The surface that this binder covers, on a bacterial two-component response regulator, consists of one helix and its neighbouring loops. The helix offers hydrophobic side chains flanked by charged ones, and a proline-rich stretch runs alongside it. Everything said here about structure and binding comes from computed predictions, not from measurement.

Target sequence: MLARILIVEDHPDSREILRIQIERLGYGVIEARSGEEAIEKALAQNPDLIIMDLRLPGINGIEATVVLKQSSNTSHIPVIAHSASREENCKAEALKAGMVEFLPKPTPPKVFAEVLQRHLGMSTEGQYRRAGGN

Starting binder, a 68-residue minibinder: DRRRLVRLLERLIRIFARVKKSGRMTRRDYENIIQILDLLAPFNERRNGFPNEALIEQVKRILEGLAQ

Modelled complex:
């Protein structure tokens, strides 16, 4: 079974482009359009990794991550920040919230793929690494 | 694959149509266009006569100047 990535992005163009990028890498995709929906789907569908836009309607990506890290059902899921912000305080806040990586918009596809591979291999203590990586 | 290529091109056309209508390229438009161009690069390298990575970088530089 291939890893499933929850992508959290409110803008339809950005979300579709991200879906295509993730599908091309061979992963399944779960979509969310808000921080609240991201929490709901993380609980319901148990994704292997979350790509979280920091700018979202309602609760923002940092706030959503704090909630995810407080629940035993979702705290194990690695969360990668995906942000147009270049401010260092935004990166520091993301890492403090428990995010494992900060990816700017845009990020080169090779770098994006490498970051996903790095954190999928560690997110389930090797389970998906054996199944998805050969 | 070919379906993903079509989806990327359709999205690119949609973004440019919005930019043309509004007369302005937003930062988000720029980010999305750059991402699409980067995802299209593997298809470009496999097509006769199609531009390589250097041309894509030229297009990106032009777009950066238009984004604001």
């Amino acid at each position: 079974m291939l890893a499933r990535i929850l992508i959290v992005e409110d803008h339809p163009d950005s979300r579709e482009i991200l879906r295509i990028q993730i599908e091309r890498l061979g992963y399944g995709v779960i979509e969310a359009r808000s921080g609240e929906e991201a929490i709901e789907k993380a609980l319901a569908q148990n994704p292997d990794l979350i790509i979280m836009d920091l700018r979202l309607p309602g609760i923002n990506g940092i706030e959503a991550t704090v909630v995810l890290k407080q629940s035993s059902n979702t705290s194990h899921i690695p969360v990668i920040a995906h942000s147009a912000s270049r401010e260092e305080n935004c990166k520091a806040e993301a890492l403090k919230a428990g995010m494992v990586e900060f990816l700017p918009k845009p990020t080169p596809p090779k770098v994006f793929a490498e970051v996903l591979q790095r954190h999928l291999g560690m997110s389930t203590e090797g389970q998906y690494r054996r199944a998805g990586g050969n | 694959d070919r379906r993903r290529l079509v989806r990327l091109l359709e999205r690119l056309i949609r973004i440019f149509a919005r930019v043309k209508k509004s007369g302005r390229m937003t930062r988000r438009d720029y980010e999305n266009i750059i991402q699409i161009l980067d995802l299209l690069a593997p298809f470009n390298e496999r097509r006769n006569g199609f531009p390589n990575e250097a041309l894509i970088e030229q297009v990106k530089r032009i777009l950066e100047g238009l984004a604001q």

The target helix presents I17 and I20 among D13, S14, E16, Q21, E23 and R24, while the proline-rich stretch runs from K105 to K110. The binder's first helix lies along target D13, E16, I20 and E23, and its second reaches from H11 across I17 to P106 and P109. Each mutant is compared with the reference, the best design so far, which is initially the starting binder. Swaps always name binder residues.

We begin with L8R and R28E. Binder L8 rests on target I20, and R28 lies against target H11. The mutant scores far below the reference and yields no reliable complex. A charge placed against I20 is a plausible cause, though the charge reversal at 28 could also contribute.

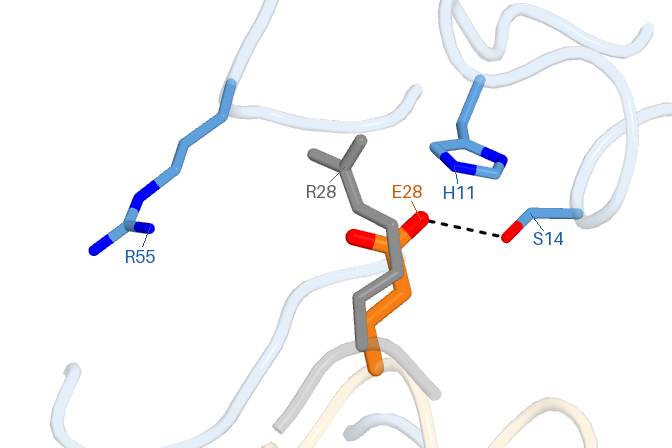
R28E beside target H11, S14 and R55, with the old side chain gray, the new one orange and target residues blue. Here and below, any dashes link polar atoms that lie close in one sampled model; the text counts only contacts that most of the models share.

The next mutant combines R4V, E31P and D38N. Binder R4 lies across target I20, E23 and R24 and hydrogen-bonds to the E23 backbone; E31 touches target K105, and D38 touches P109. The set is predicted to be tolerated, leaving the reference unchanged. V4 only grazes I20 and R24, while P31 and N38 keep their predecessors' partners. The arginine's hydrogen bond appears dispensable.

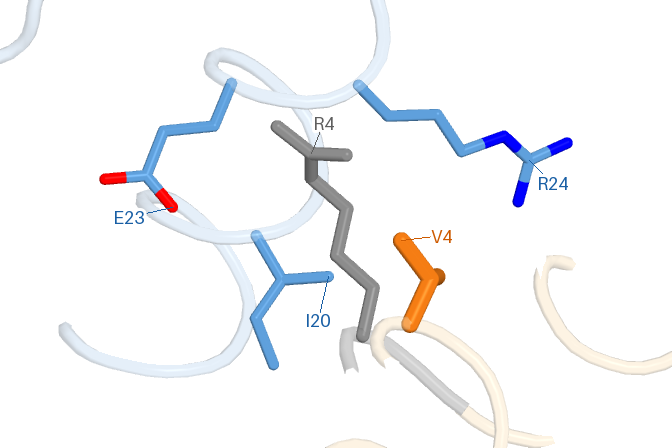
R4V with target I20, E23 and R24.

Now take D38L alone, replacing the aspartate that sits on target P109. The swap is expected to enhance affinity, and this mutant becomes the reference. L38 covers both target P106 and P109, and binder Q35 also gains contact with P106. Proline rings offer nonpolar surface, which probably suits leucine better than a carboxylate that prefers to stay hydrated.

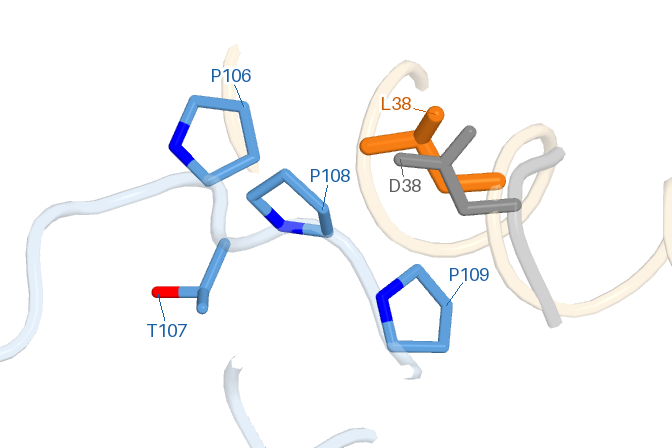
D38L with target P106 through P109.

Consider I15M, N32V and L38I. Binder I15 touches target D13, N32 hydrogen-bonds to S14 and contacts I17, and L38 spans the prolines. Together they are predicted to be severely damaging, and no convincing binding arrangement emerges. Valine cannot make the side-chain hydrogen bond, and both valine and isoleucine branch close to the backbone, which helices accommodate less readily. No single swap can be blamed.

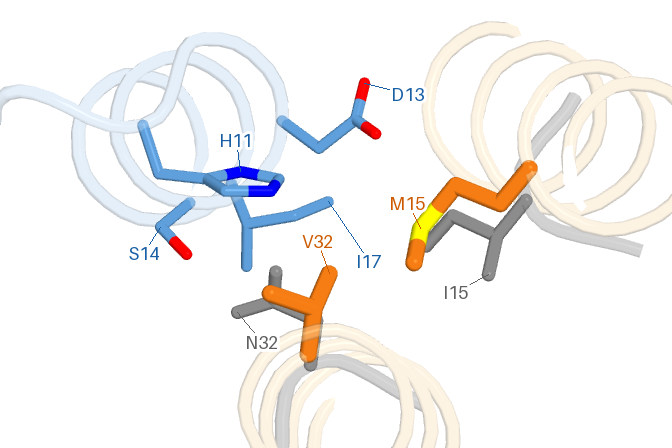
N32V and I15M with target H11, D13, S14 and I17.

D29H, Q35N and I36S all fall in the second helix. Binder D29 sits near the like-charged target D13. Q35 touches target I17, Q21 and P106 and hydrogen-bonds to the T107 backbone, while I36 leans on I17. The mutant scores far below the reference, with its placement uncertain. The shorter asparagine may fail to reach T107, and serine would offer I17 little hydrophobic cover.

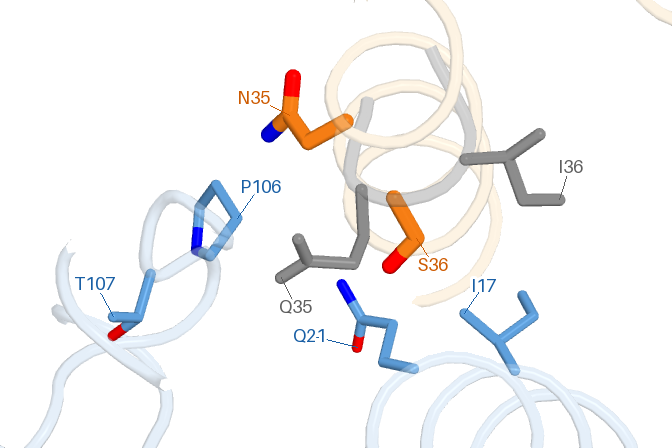
Q35N and I36S with target I17, Q21, P106 and T107.

R7L and L39D come next. Binder R7 forms salt bridges with target E16 and E23; L39 touches Q21 and P109, and its backbone hydrogen-bonds to R24. The pair is expected to reduce affinity greatly, and the model finds no dependable complex. Losing the salt bridges, burying an acid beside P109, or both could account for this.

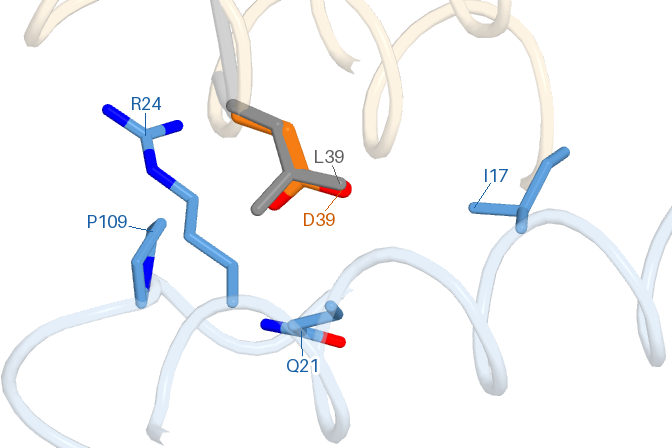
L39D with target I17, Q21, R24 and P109.

L8E changes only the leucine resting on target I20. It is predicted to be severely damaging, with no trustworthy docking. Since the swap stands alone, we can assign the effect to position 8. Both charges have now been tried here with the same result, suggesting a need for a nonpolar partner to I20.

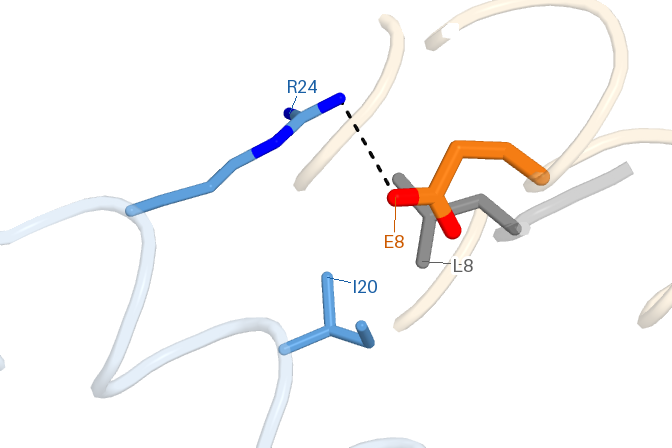
L8E with target I20 and R24.

Another mutant pairs R11K with I36Q. Binder R11 lies along target D13, E16 and I17, forming a salt bridge with D13, and I36 also touches I17. It scores far below the reference and has no well-defined binding mode. Lysine conserves the charge, so suspicion falls on the polar replacement of I36, although this pair cannot settle the matter.

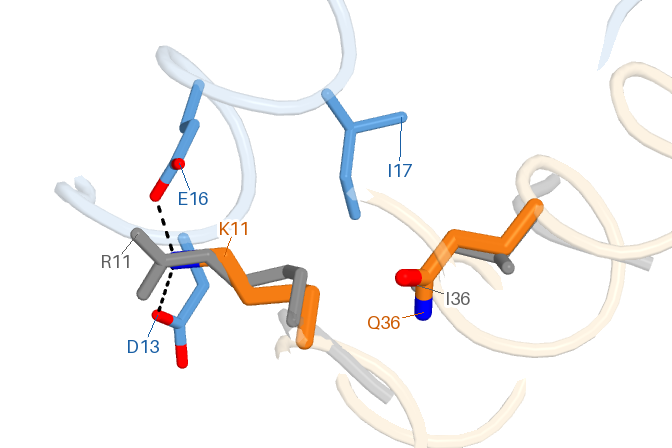
R11K and I36Q with target D13, E16 and I17.

R4A trims the arginine that contacts target I20, R24 and the E23 backbone. The mutant scores level with the reference and is not carried forward. A4 touches only R24, which binder F43 now contacts too. As with valine, the arginine seems to contribute little that cannot be spared.

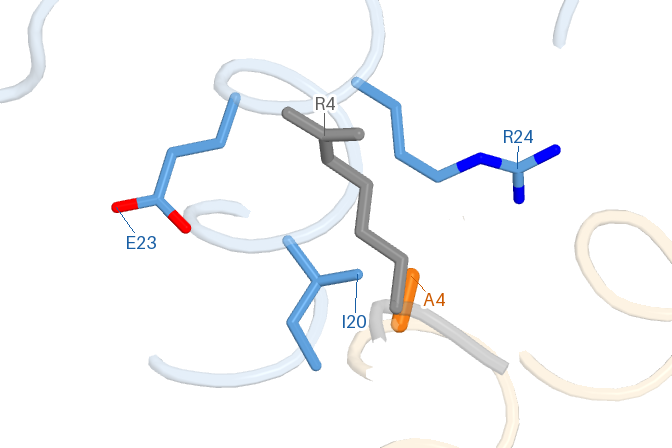
R4A with target I20, E23 and R24.

R4F replaces the same arginine, together with F43I at a residue that just brushes target R24. The pair is predicted to be advantageous and becomes the reference. F4 lies on target I20 and R24, while I43 makes no persistent contact. Binder D1 gains a salt bridge to R24, and L39 loses its backbone hydrogen bond there. A broad ring may cover this patch well without bringing positive charge near R24, but the two swaps share the credit.

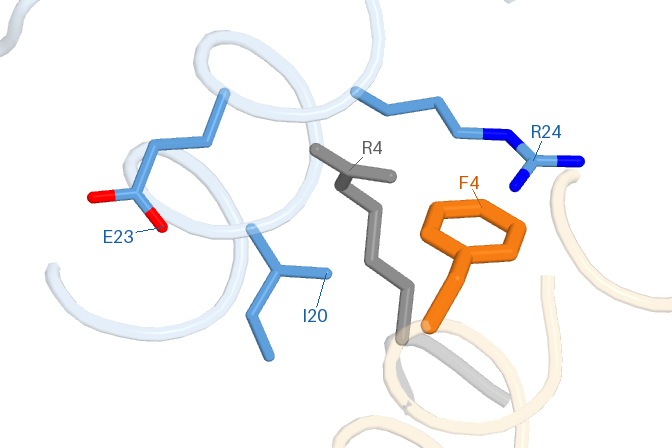
R4F with target I20, E23 and R24.

Now consider R28S, N32D and I34K. In this reference, binder R28 touches target H11 and forms a salt bridge with E9, N32 hydrogen-bonds to S14, and I34 rests on P106. The combination is expected to reduce affinity. S28 loses the salt bridge but hydrogen-bonds to H11, D32 holds S14 while approaching the like-charged D13, and K34 still touches P106. Each swap carries a possible cost, including a less hydrophobic partner for the proline.

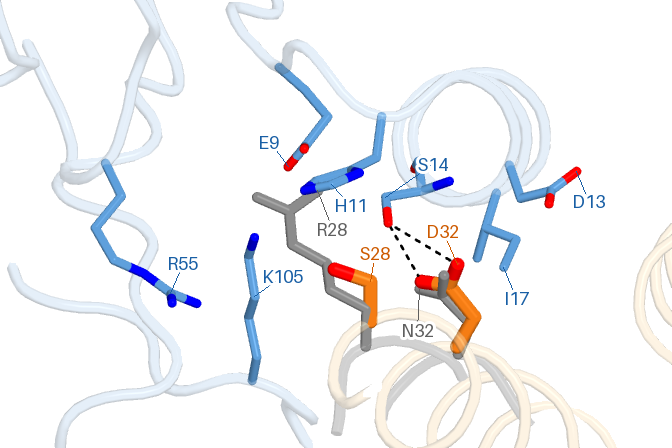
N32D and R28S with target E9, H11, D13, S14, I17, R55 and K105.

R28N changes only the arginine that meets target E9 and H11 and lies near K105. It is predicted to be tolerated, with no gain. N28 keeps the H11 contact and gives up the salt bridge, perhaps compensated by relief of repulsion from K105. Losing that bridge is therefore an unlikely sole explanation for the preceding result.

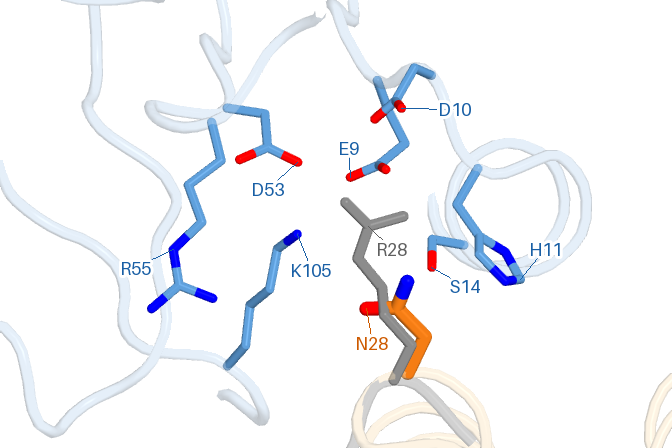
R28N with target E9, H11, S14, R55 and K105.

R11K now appears alone, at the residue lying along target D13, E16 and I17. The mutant scores about the same as the reference. K11 keeps these contacts and forms salt bridges with both D13 and E16, while binder R7 loses its bridge to E16. This strengthens the inference that I36Q caused the earlier loss, although the reference has changed since then.

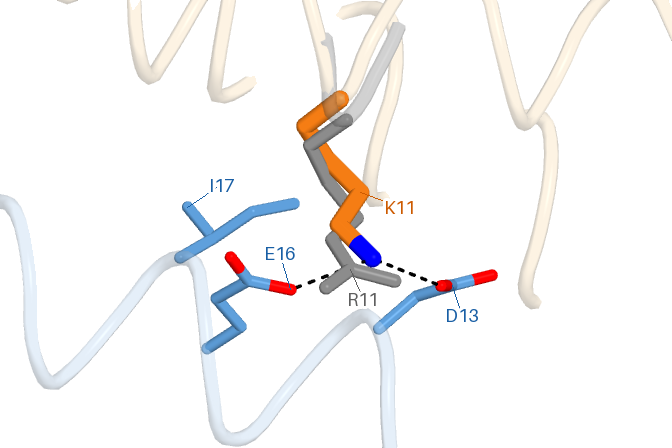
R11K with target D13, E16 and I17.

Take R14K, L39I and P42D together. Binder R14 and P42 have no lasting target contacts, and L39 touches target Q21 and P109. The mutant is expected to enhance affinity, and all three swaps enter the reference. D42 forms salt bridges with target R24 and K110 and touches P109; I39 contacts Q21 and R24, and K14 stays clear of the target. Binder I43 now reaches R24, while D1 lets go of it. An acid between basic residues is an appealing explanation, and removing proline may also help the helix, but neither effect is isolated.

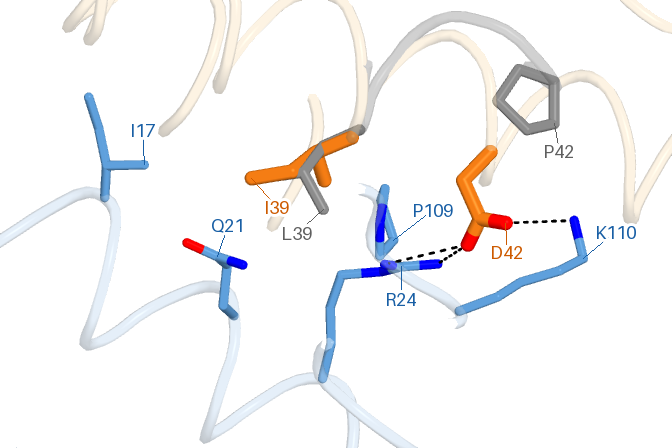
L39I and P42D with target I17, Q21, R24, P109 and K110.

F4S and L38V both shrink side chains. Binder F4 currently covers target I20, E23 and R24, and L38 covers P106 and P109. The mutant scores below the reference. S4 retains only R24 and V38 only P109, and binder D42 loses its bridge to K110. Reduced nonpolar coverage is the likely cost, at either site or both.

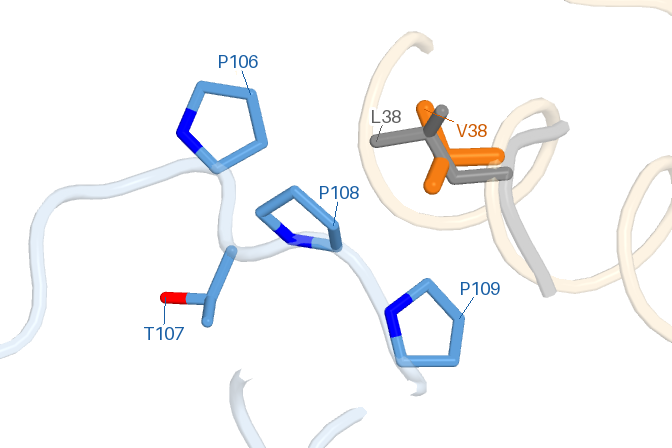
L38V with target P106 through P109.

E31I replaces a glutamate that only skims target A84, K105 and P106. The swap is predicted to be tolerated, and the reference stands. I31 sits more closely against K105 and P106, while the bridge from binder D42 to K110 disappears. Added hydrophobic contact thus brings no clear benefit at this edge.

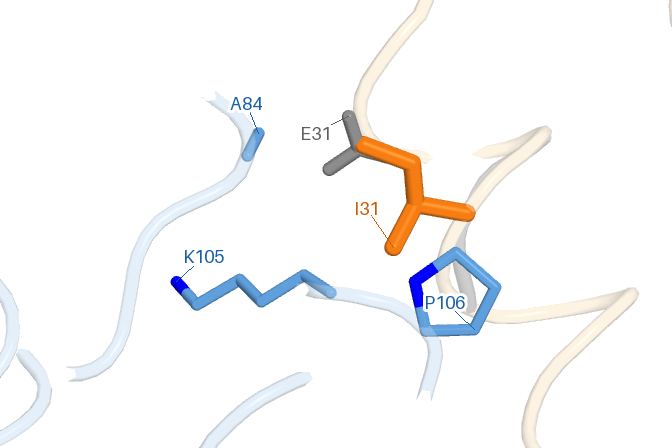
E31I with target A84, K105 and P106.

R2D, N32D and N44A form the next mutant. Of the old residues, only N32 engages the target, hydrogen-bonding to S14 and touching I17. The mutant scores on a par with the reference. D2 and A44 remain off the interface, and D32 preserves the asparagine's contacts despite the nearby negative charge of target D13.

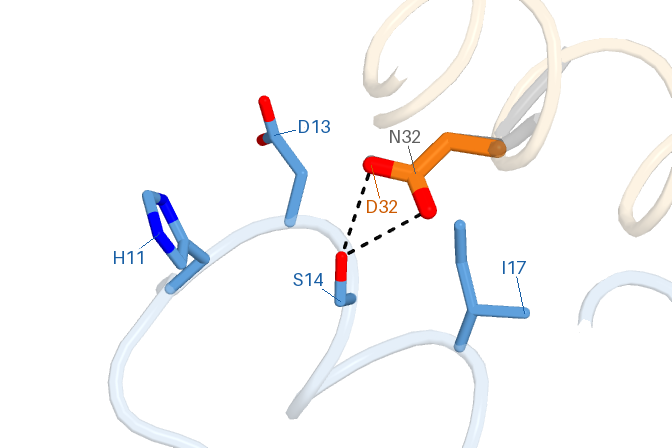
N32D with target H11, D13, S14 and I17.

N32D by itself alters the same partner of target S14 and I17. It is expected to leave affinity essentially unchanged. The hydrogen bond survives, though binder D42 loses its bridge to K110. Hydrogen bonding seems to matter more than charge at position 32. With this swap and the loss of R28 each tolerated, I34K becomes a suspect in the earlier triple mutant, though the swaps may have acted jointly.

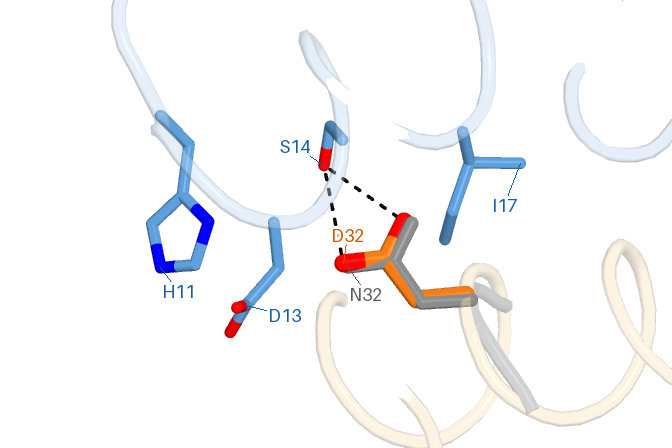
N32D with target H11, D13, S14 and I17.

L8V and R11Q change the leucine on target I20 and the arginine paired with D13. The combination is predicted to be tolerated, without displacing the reference. V8 still touches I20, and Q11 hydrogen-bonds to D13 while lying along E16 and I17. Binder F4 loses contact with I20, and D42 with K110. Position 8 apparently accepts a smaller nonpolar residue, and position 11 a neutral hydrogen-bond donor.

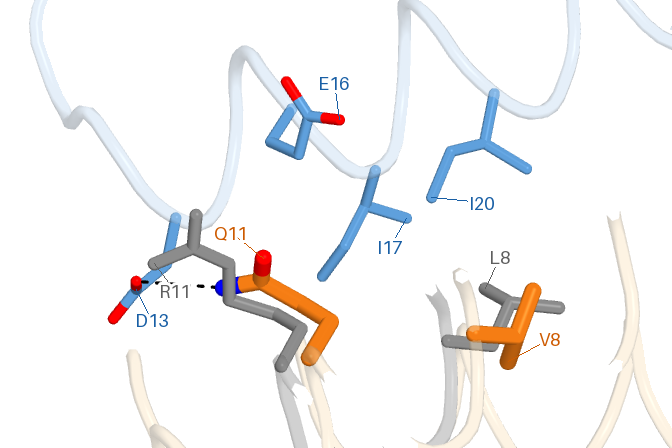
R11Q and L8V with target D13, E16, I17 and I20.

The best design overall carries R4F, R14K, D38L, L39I, P42D and F43I. It scores far above the starting binder, and its interface is predicted with confidence.

Final binder: DRRFLVRLLERLIKIFARVKKSGRMTRRDYENIIQILLILADINERRNGFPNEALIEQVKRILEGLAQ

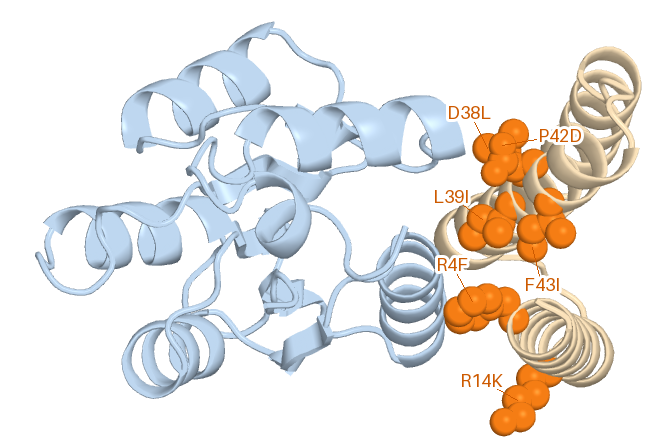
The whole final complex, with the target pale blue, the binder pale orange and side chains that differ from the start as orange spheres.

What does this target want? The predictions favor nonpolar cover for its isoleucines and prolines: leucine or valine at binder position 8 against I20, isoleucine at 36 against I17, and leucine at 38 across P106 and P109. The evidence is most direct at 8 and 38, where single swaps were tried. Combined swaps also support phenylalanine at 4, isoleucine at 34, and leucine or isoleucine at 39.

Around that core, the predictions favor complementary polar groups. These are arginine at binder position 7 for target E16 and E23, a long hydrogen-bond donor at 11 for D13, asparagine or aspartate at 32 for S14, glutamine at 35 for the T107 backbone, and aspartate at 42 near R24 and K110. The bridge to K110 can be lost with little predicted cost, and positions 28 and 31 allow some variety. Avoid charge at position 8 above all, and be wary of polar residues at 36, an acid at 39, and valine or isoleucine in place of L38.